A binder for this site has to solve a mixed chemical problem. On a helix-turn-helix domain-containing protein from Actinomycetes, nonpolar side chains lie close to acidic and basic ones, spread over helices and loops. Covering the nonpolar groups releases water, but any polar group buried along the way needs a new partner.

The target sequence is: MSGPTAGWRPDPLLTIDDVAAWLGKPKNTLYAWHSRGKGPRAIRVGNTLRYRRSEVDAWLDSHTDPER

The starting binder, a nanobody of 122 residues, is: QVQLVESGGGSVQAGGSLRLSCAASGSISDLGLIGWYRQAPGKQRELVAAILKSGIILYADFVKGRFTISRDNAKNTVYLQMNSLKPEDTAVYYCKATPLSSDDYSSAYPYWGQGTQVTVSS

Structure prediction before any mutation:
């Protein structure tokens, strides 16, 4: 059997619901951060945002207490 | 209202394994997040592993393939299989469940279990 393939999906694309639940923030806060160039880097897809897991991790590692 | 009951903690030698269980009072397939956090003395609570509503699984970098999160929706139970345990894994492990938010302007309130102690001896 080849080596493990589970967990090799290194950078899944998260929904705004995923990120809101993960960060404990309202979706409106995530939208506001995006419009101001703050928060995890996001990709606008229609009327919503998608986030690469790696971008959310990078944001958490650098600054996790956004401007109030 | 979600109630969470953890079990499976205990003491083990470095290199050993433990399997944590978290039984939820309701369906876990509709939550925004269900997973495990840990808190060592003097440290902040930190993510270990979680399953998001989309089905995507998050692992903290320190896990490095040693832990596996899984769920059994029929039993409303989430598991954390912990292998190759190290002394630095010593902490209280908490189950967390976060409902989906009802609108864009409110945060969903997370529910926490009481915690189960994991102690890894060198």

Numbering runs sequentially along each chain and follows no antibody scheme. All structures and binding effects here are computed, and none is measured.

At the start, the binder's CDR1 loop rests Leu33 on the target's Ala21. CDR2 covers the target's Pro12, Leu14, Trp22 and Arg53 and hydrogen bonds to Asp18, while CDR3 reaches Ala21, Gly24, Lys27 and Asn28. Each trial makes swaps in the best design so far and is compared with it.

Trial 1 introduces L58N and L100I, and predicted affinity falls sharply. The binder's Leu58, in CDR2, packs against the target's Trp22 and Arg53, whereas Leu100, in CDR3, only grazes Asp17. The variant has no reliable modelled placement. A polar amide probably makes a poor cover for a tryptophan ring.

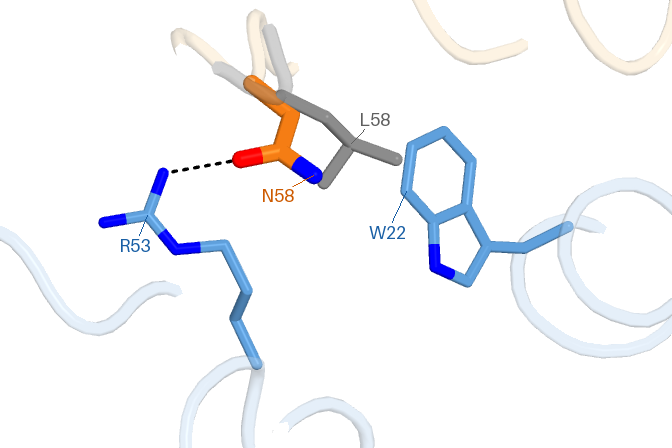
L58N beside the target's Trp22 and Arg53, with the old side chain gray, the new one orange and target residues blue. Here and below, any dashes link polar atoms that lie close in one sampled model; some don't hold up in repeat predictions, and the text doesn't count them.

In trial 2, for the L58N and S106N variant, predicted affinity declines steeply. The binder's Ser106 only brushes the target's Pro26, and again no dependable pose emerges. Suspicion falls on the shared loss of Leu58, although that swap is never tested alone.

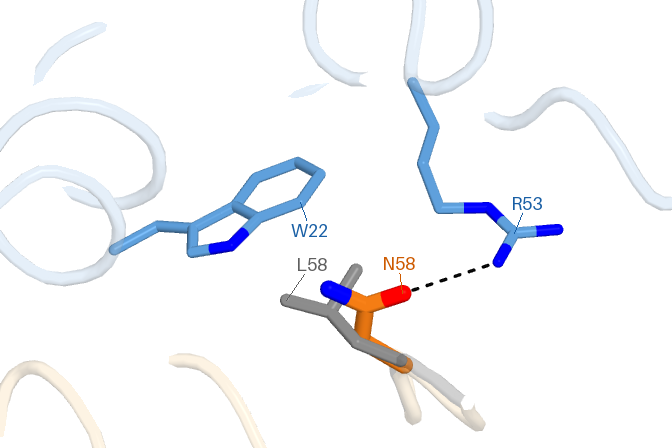
L58N with the target's Trp22 and Arg53.

Should trial 3's L52Q and S107E be adopted, the target is expected to be held far more weakly. The binder's Leu52 lies against the target's Leu14 and Asp18, and Ser107 hydrogen bonds to the Gly24 backbone. The variant's position is uncertain, but glutamine would bring polarity to a nonpolar contact, and glutamate cannot donate a hydrogen bond as serine does.

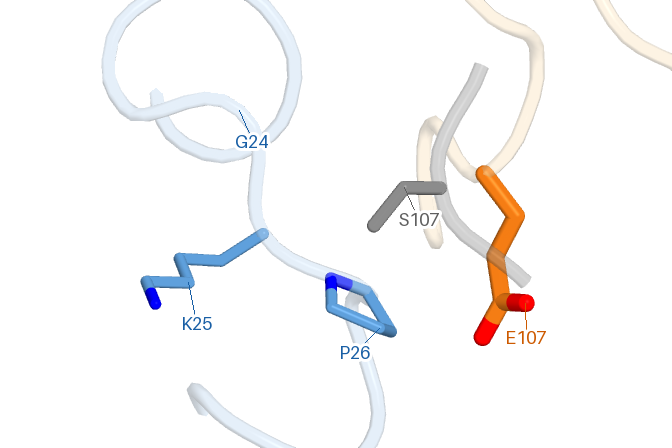
S107E overlaid near the target's Gly24, Lys25 and Pro26.

Trial 4, S54A with L58F, probably impairs binding greatly, and no trustworthy pose is predicted. The binder's Ser54 hydrogen bonds to the target's Asp18 through both backbone and side chain. Alanine removes the hydroxyl, while phenylalanine may fit poorly in the space Leu58 fills beside Trp22.

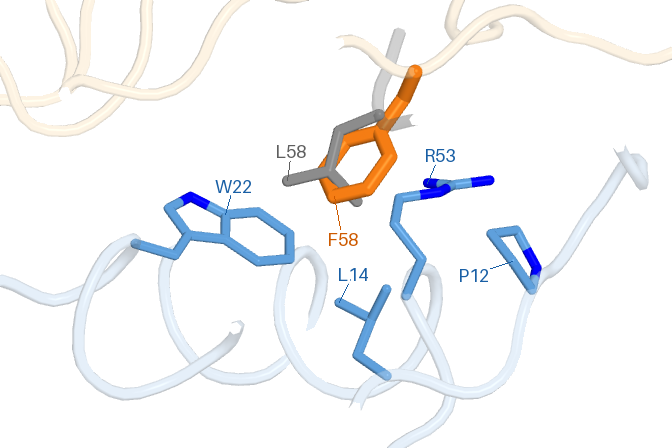
L58F among the target's Pro12, Leu14, Trp22 and Arg53.

With D104P and A108P in place in trial 5, the binder plausibly binds better, according to the prediction. In CDR3, Pro104 gives up aspartate's salt bridge to the target's Lys27, yet keeps the packing there and the backbone hydrogen bonds with Lys27 and Asn28. Where Ala108 had no lasting contact, Pro108 lies against Ala20, Gly24 and Lys25. The binder's Lys53 also gains a backbone hydrogen bond to Asp18. Proline restricts the backbone, so the pair may hold the loop in a useful shape. Both swaps are carried forward.

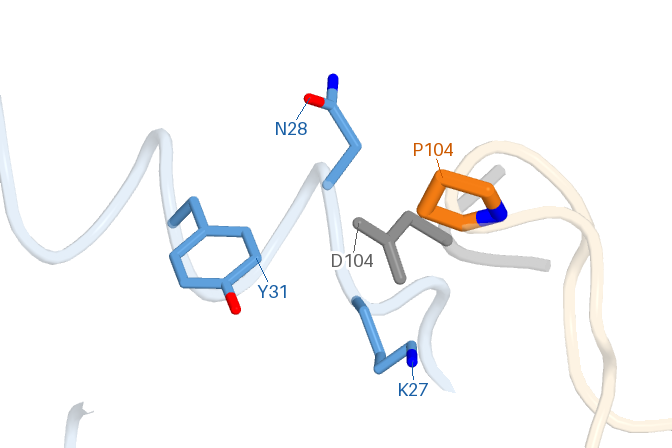
D104P with the target's Lys27, Asn28 and Tyr31.

In trial 6, the T98V and Y105N changes increase the binder's predicted affinity. Val98 meets the target's Ala21 as threonine did, but with a methyl replacing the hydroxyl, a likely better match for alanine. Asn105 exchanges tyrosine's packing on the target's Asn28 for a hydrogen bond. The binder's prolines also extend their packing, Pro104 to Asn28 and Pro108 to Ala21. Both swaps are kept, and their contributions cannot be separated.

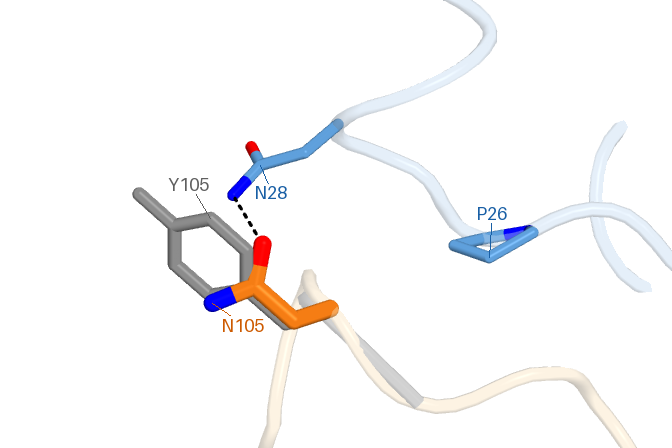
Y105N beside the target's Pro26 and Asn28.

Trial 7 introduces S54N and P104K, and computed affinity drops a long way. The binder adopts a different pose. Asn54 still hydrogen bonds to the target's Asp18 and now touches Ala21, but the backbone bond is gone. Lys104 meets Pro26 and Thr29 instead of pairing with the Lys27 and Asn28 backbone. The new contacts apparently do not repay the lost ones.

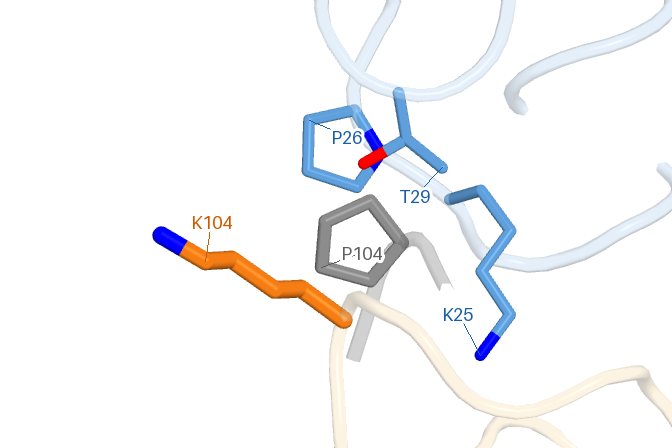
P104K overlaid with the target's Lys25, Pro26 and Thr29.

For trial 8's S54R and K96Q variant, predicted affinity declines greatly, with no convincing pose. The binder's Lys96 hardly reaches the target's Trp22, making position 54 the likelier cause. Arginine complements Asp18 in charge, but its long chain probably cannot reproduce serine's close-range geometry.

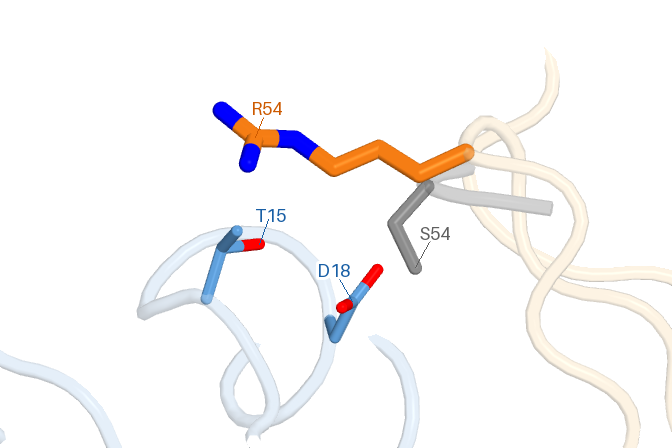
S54R overlaid near the target's Thr15 and Asp18.

Should trial 9's S107D and P110E be adopted, the target is predicted to be held more weakly. The binder's Ser107 by now packs on the target's Pro26, as does Asp107. Glu110 just reaches Gly24 and Arg68, where proline had no regular contact. Meanwhile the binder's Pro108 loses Ala20 and Ala21, suggesting that changes nearby unsettle its seating.

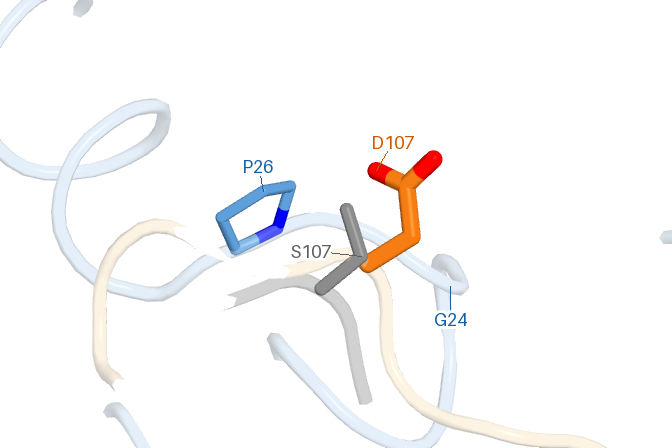
S107D with the target's Gly24 and Pro26.

Trial 10, G32A with L33I in CDR1, probably impairs binding severely in the model. The binder's Leu33 touches the target's Ala21 and Trp22 at this stage, but Ile33 keeps only Ala21. Ala32 skims Asp17 as well as the Ala21 that glycine skimmed, and Pro108 loses Ala20. Isoleucine's earlier branch or alanine's added methyl may spoil the fit, though these small contact changes hardly explain so large a loss.

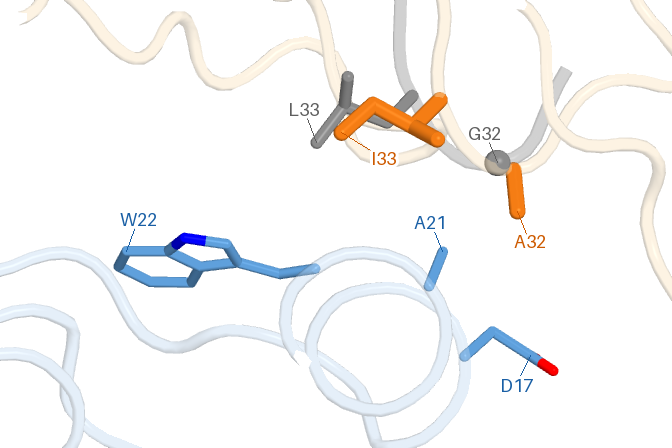
L33I and G32A beside the target's Asp17, Ala21 and Trp22.

With S54N and V98E in place in trial 11, the binder is predicted to bind much worse and cannot be placed with confidence. The serine that bonds to the target's Asp18 is again removed. Glutamate also replaces the valine on Ala21, whose methyl group can offer a charge nothing in return for lost water.

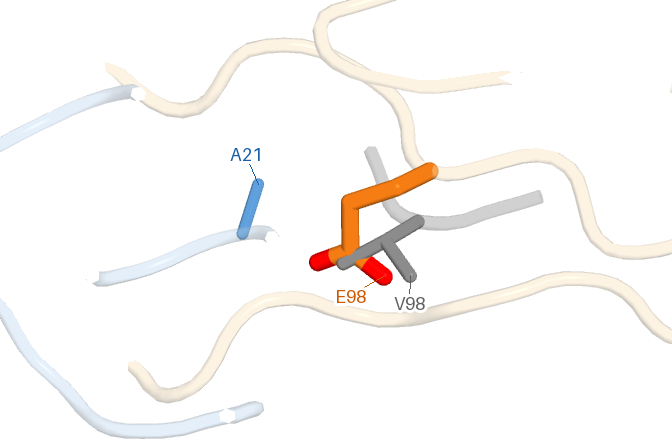
V98E next to the target's Ala21.

In trial 12, G32W and L58Y greatly decrease predicted affinity, leaving the pose unresolved. The binder's Gly32 sits just at the edge of the target's Ala21, and Leu58 against Trp22 and Arg53. Both swaps add large rings, so crowding is a reasonable guess.

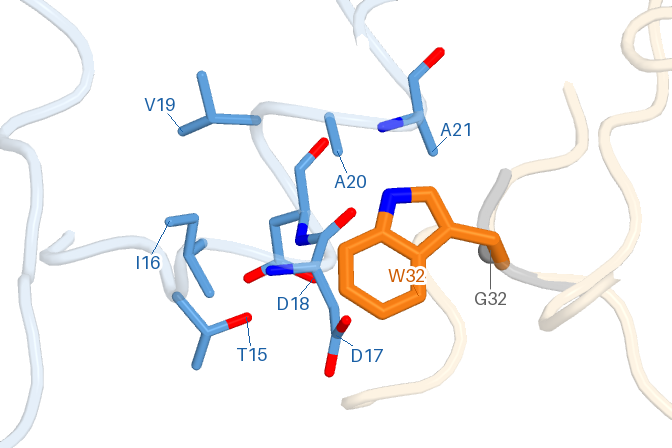
G32W overlaid along the target's Thr15 to Ala21.

Trial 13 introduces I56R and K96R, and modelled affinity falls steeply. The binder's Arg56 keeps isoleucine's packing on the target's Pro12 and Leu14 and adds a hydrogen bond to the Leu13 backbone. Arg96 brushes Ala21 as well as Trp22. The contacts alone do not explain the loss; bringing a charge onto a nonpolar patch may cost more than the bond returns.

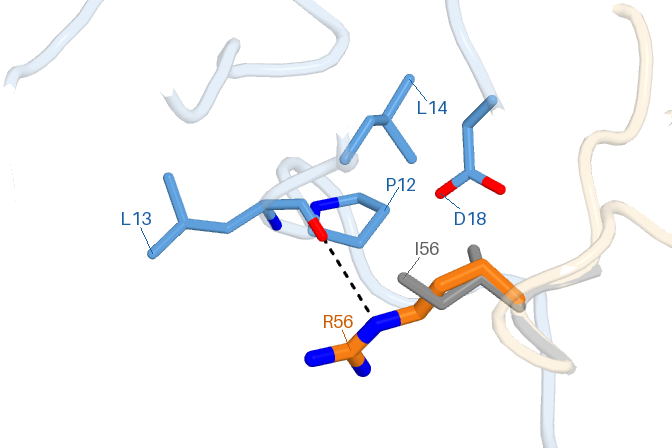
I56R with the target's Pro12, Leu13, Leu14 and Asp18.

For trial 14's S54V and P108L variant, computed affinity declines heavily, and no reliable pose is found. Valine has no hydroxyl for the target's Asp18. Leucine is larger and more flexible than the proline nestled against Ala20, Ala21, Gly24 and Lys25. Either change could be responsible.

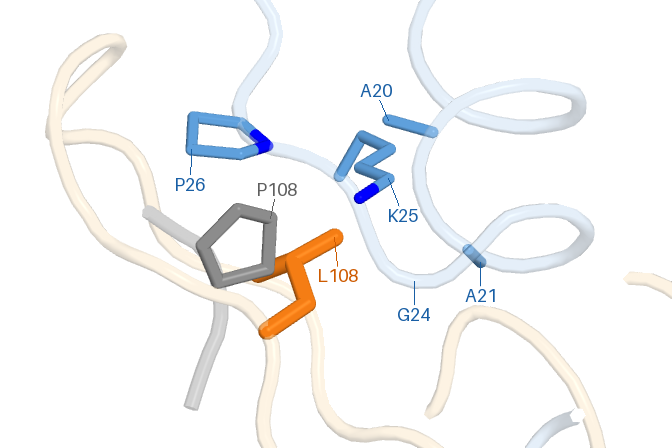
P108L among the target's Ala20, Ala21, Gly24, Lys25 and Pro26.

Should trial 15's S54K and P104H be adopted, the target is expected to be held much more loosely. The binder shifts to another pose, with Lys54 lying on the target's Ala21 and no longer bonding to Asp18. His104 packs on Pro26 and makes a backbone hydrogen bond to Lys25, abandoning Lys27 and Asn28. As in trial 7, changing both positions dislodges the original backbone bonds.

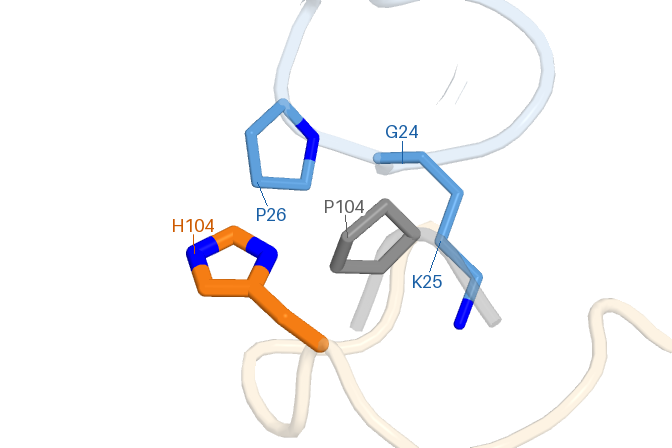
P104H overlaid with the target's Gly24, Lys25 and Pro26.

Trial 16, I56V with P99Q, probably improves binding in the model. The binder's Val56 covers the target's Pro12 and Leu14 with one carbon fewer than isoleucine. Neither proline nor glutamine at 99 makes a lasting contact. The gains appear elsewhere: the binder's Lys53 forms a salt bridge with Asp17, and Leu100 packs on Ala21. The loops may be settling slightly differently. Both swaps are carried forward.

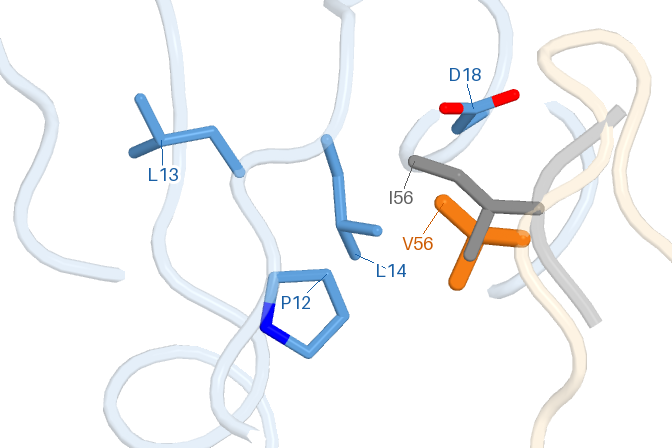
I56V with the target's Pro12, Leu13, Leu14 and Asp18.

With S107D and Y109S in place in trial 17, the binder is predicted to bind about the same. Asp107 rests on the target's Pro26 as serine does, position 109 has no steady contact either way, and the binder's Pro108 loses Ala20. This hints that P110E drove the decline in trial 9, although the backgrounds differ. Neither swap is retained.

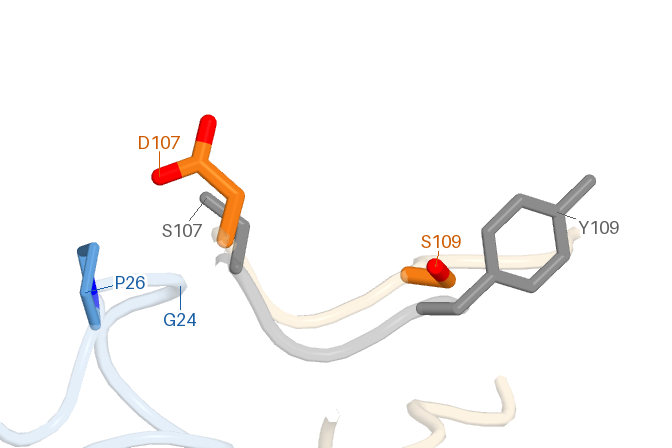
S107D and Y109S near the target's Gly24 and Pro26.

In trial 18, L33F and L58S greatly decrease predicted affinity, and the pose changes. The binder's Phe33 lies on the target's Trp22, in place of leucine's contact with Ala21. Ser58 leaves Trp22 and Arg53 and hydrogen bonds to the Pro10 backbone. Serine is probably too small and polar to do leucine's job.

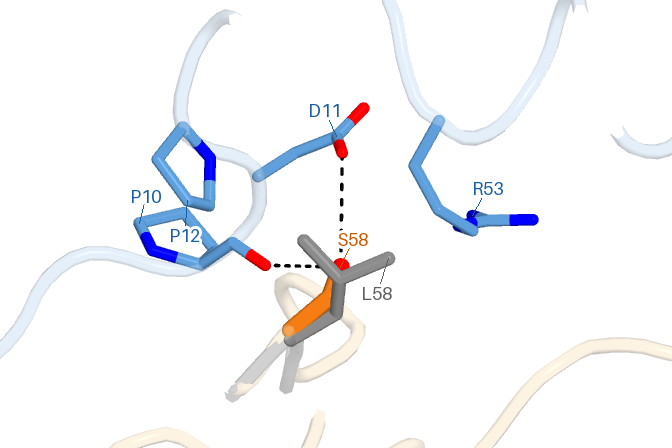
L58S overlaid with the target's Pro10, Asp11, Pro12 and Arg53.

The best design overall comes from trial 16 and carries I56V, T98V, P99Q, D104P, Y105N and A108P. It is predicted to bind far better than the start, with a confidently modelled interface.

Its sequence is: QVQLVESGGGSVQAGGSLRLSCAASGSISDLGLIGWYRQAPGKQRELVAAILKSGVILYADFVKGRFTISRDNAKNTVYLQMNSLKPEDTAVYYCKAVQLSSDPNSSPYPYWGQGTQVTVSS

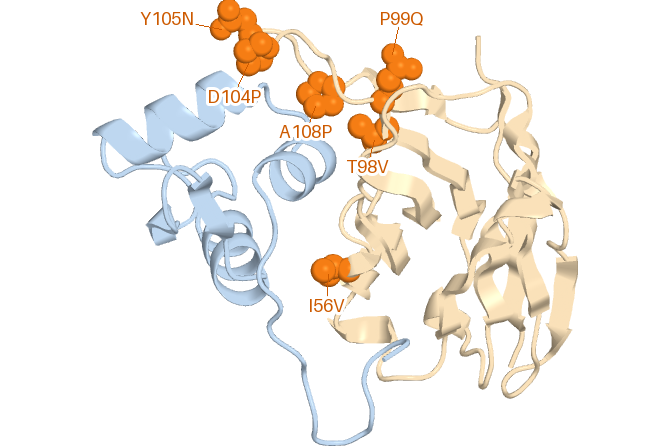
The final complex, with the target pale blue, the binder pale orange and the changed side chains as orange spheres.

The predictions favor compact nonpolar side chains over the target's nonpolar surface: the binder's Leu52 and Val56 on Leu14, Leu58 on Trp22 and Arg53, and Leu33, Val98 and Leu100 around Ala21. For the target's acidic pair, they favor a small hydrogen bond donor, Ser54, at Asp18, with Lys53 reaching Asp17. The binder's Tyr59 adds a backbone hydrogen bond to Arg53, and its framework Asp61 a salt bridge to Arg9.

In CDR3, the favored arrangement has Pro104 pairing backbone to backbone with the target's Lys27 and Asn28, Asn105 bonding to Asn28, and Pro108 lying against Ala20, Gly24 and Lys25. Positions 107 and 109 appear more tolerant.

The predictions disfavor every tested replacement of the binder's Ser54 or Leu58, as well as charge at 56 or 98, added bulk at 32, and loss of the prolines at 104 and 108. Because swaps always come in pairs, the warnings repeated with different partners, at 54 and 58, deserve the most weight.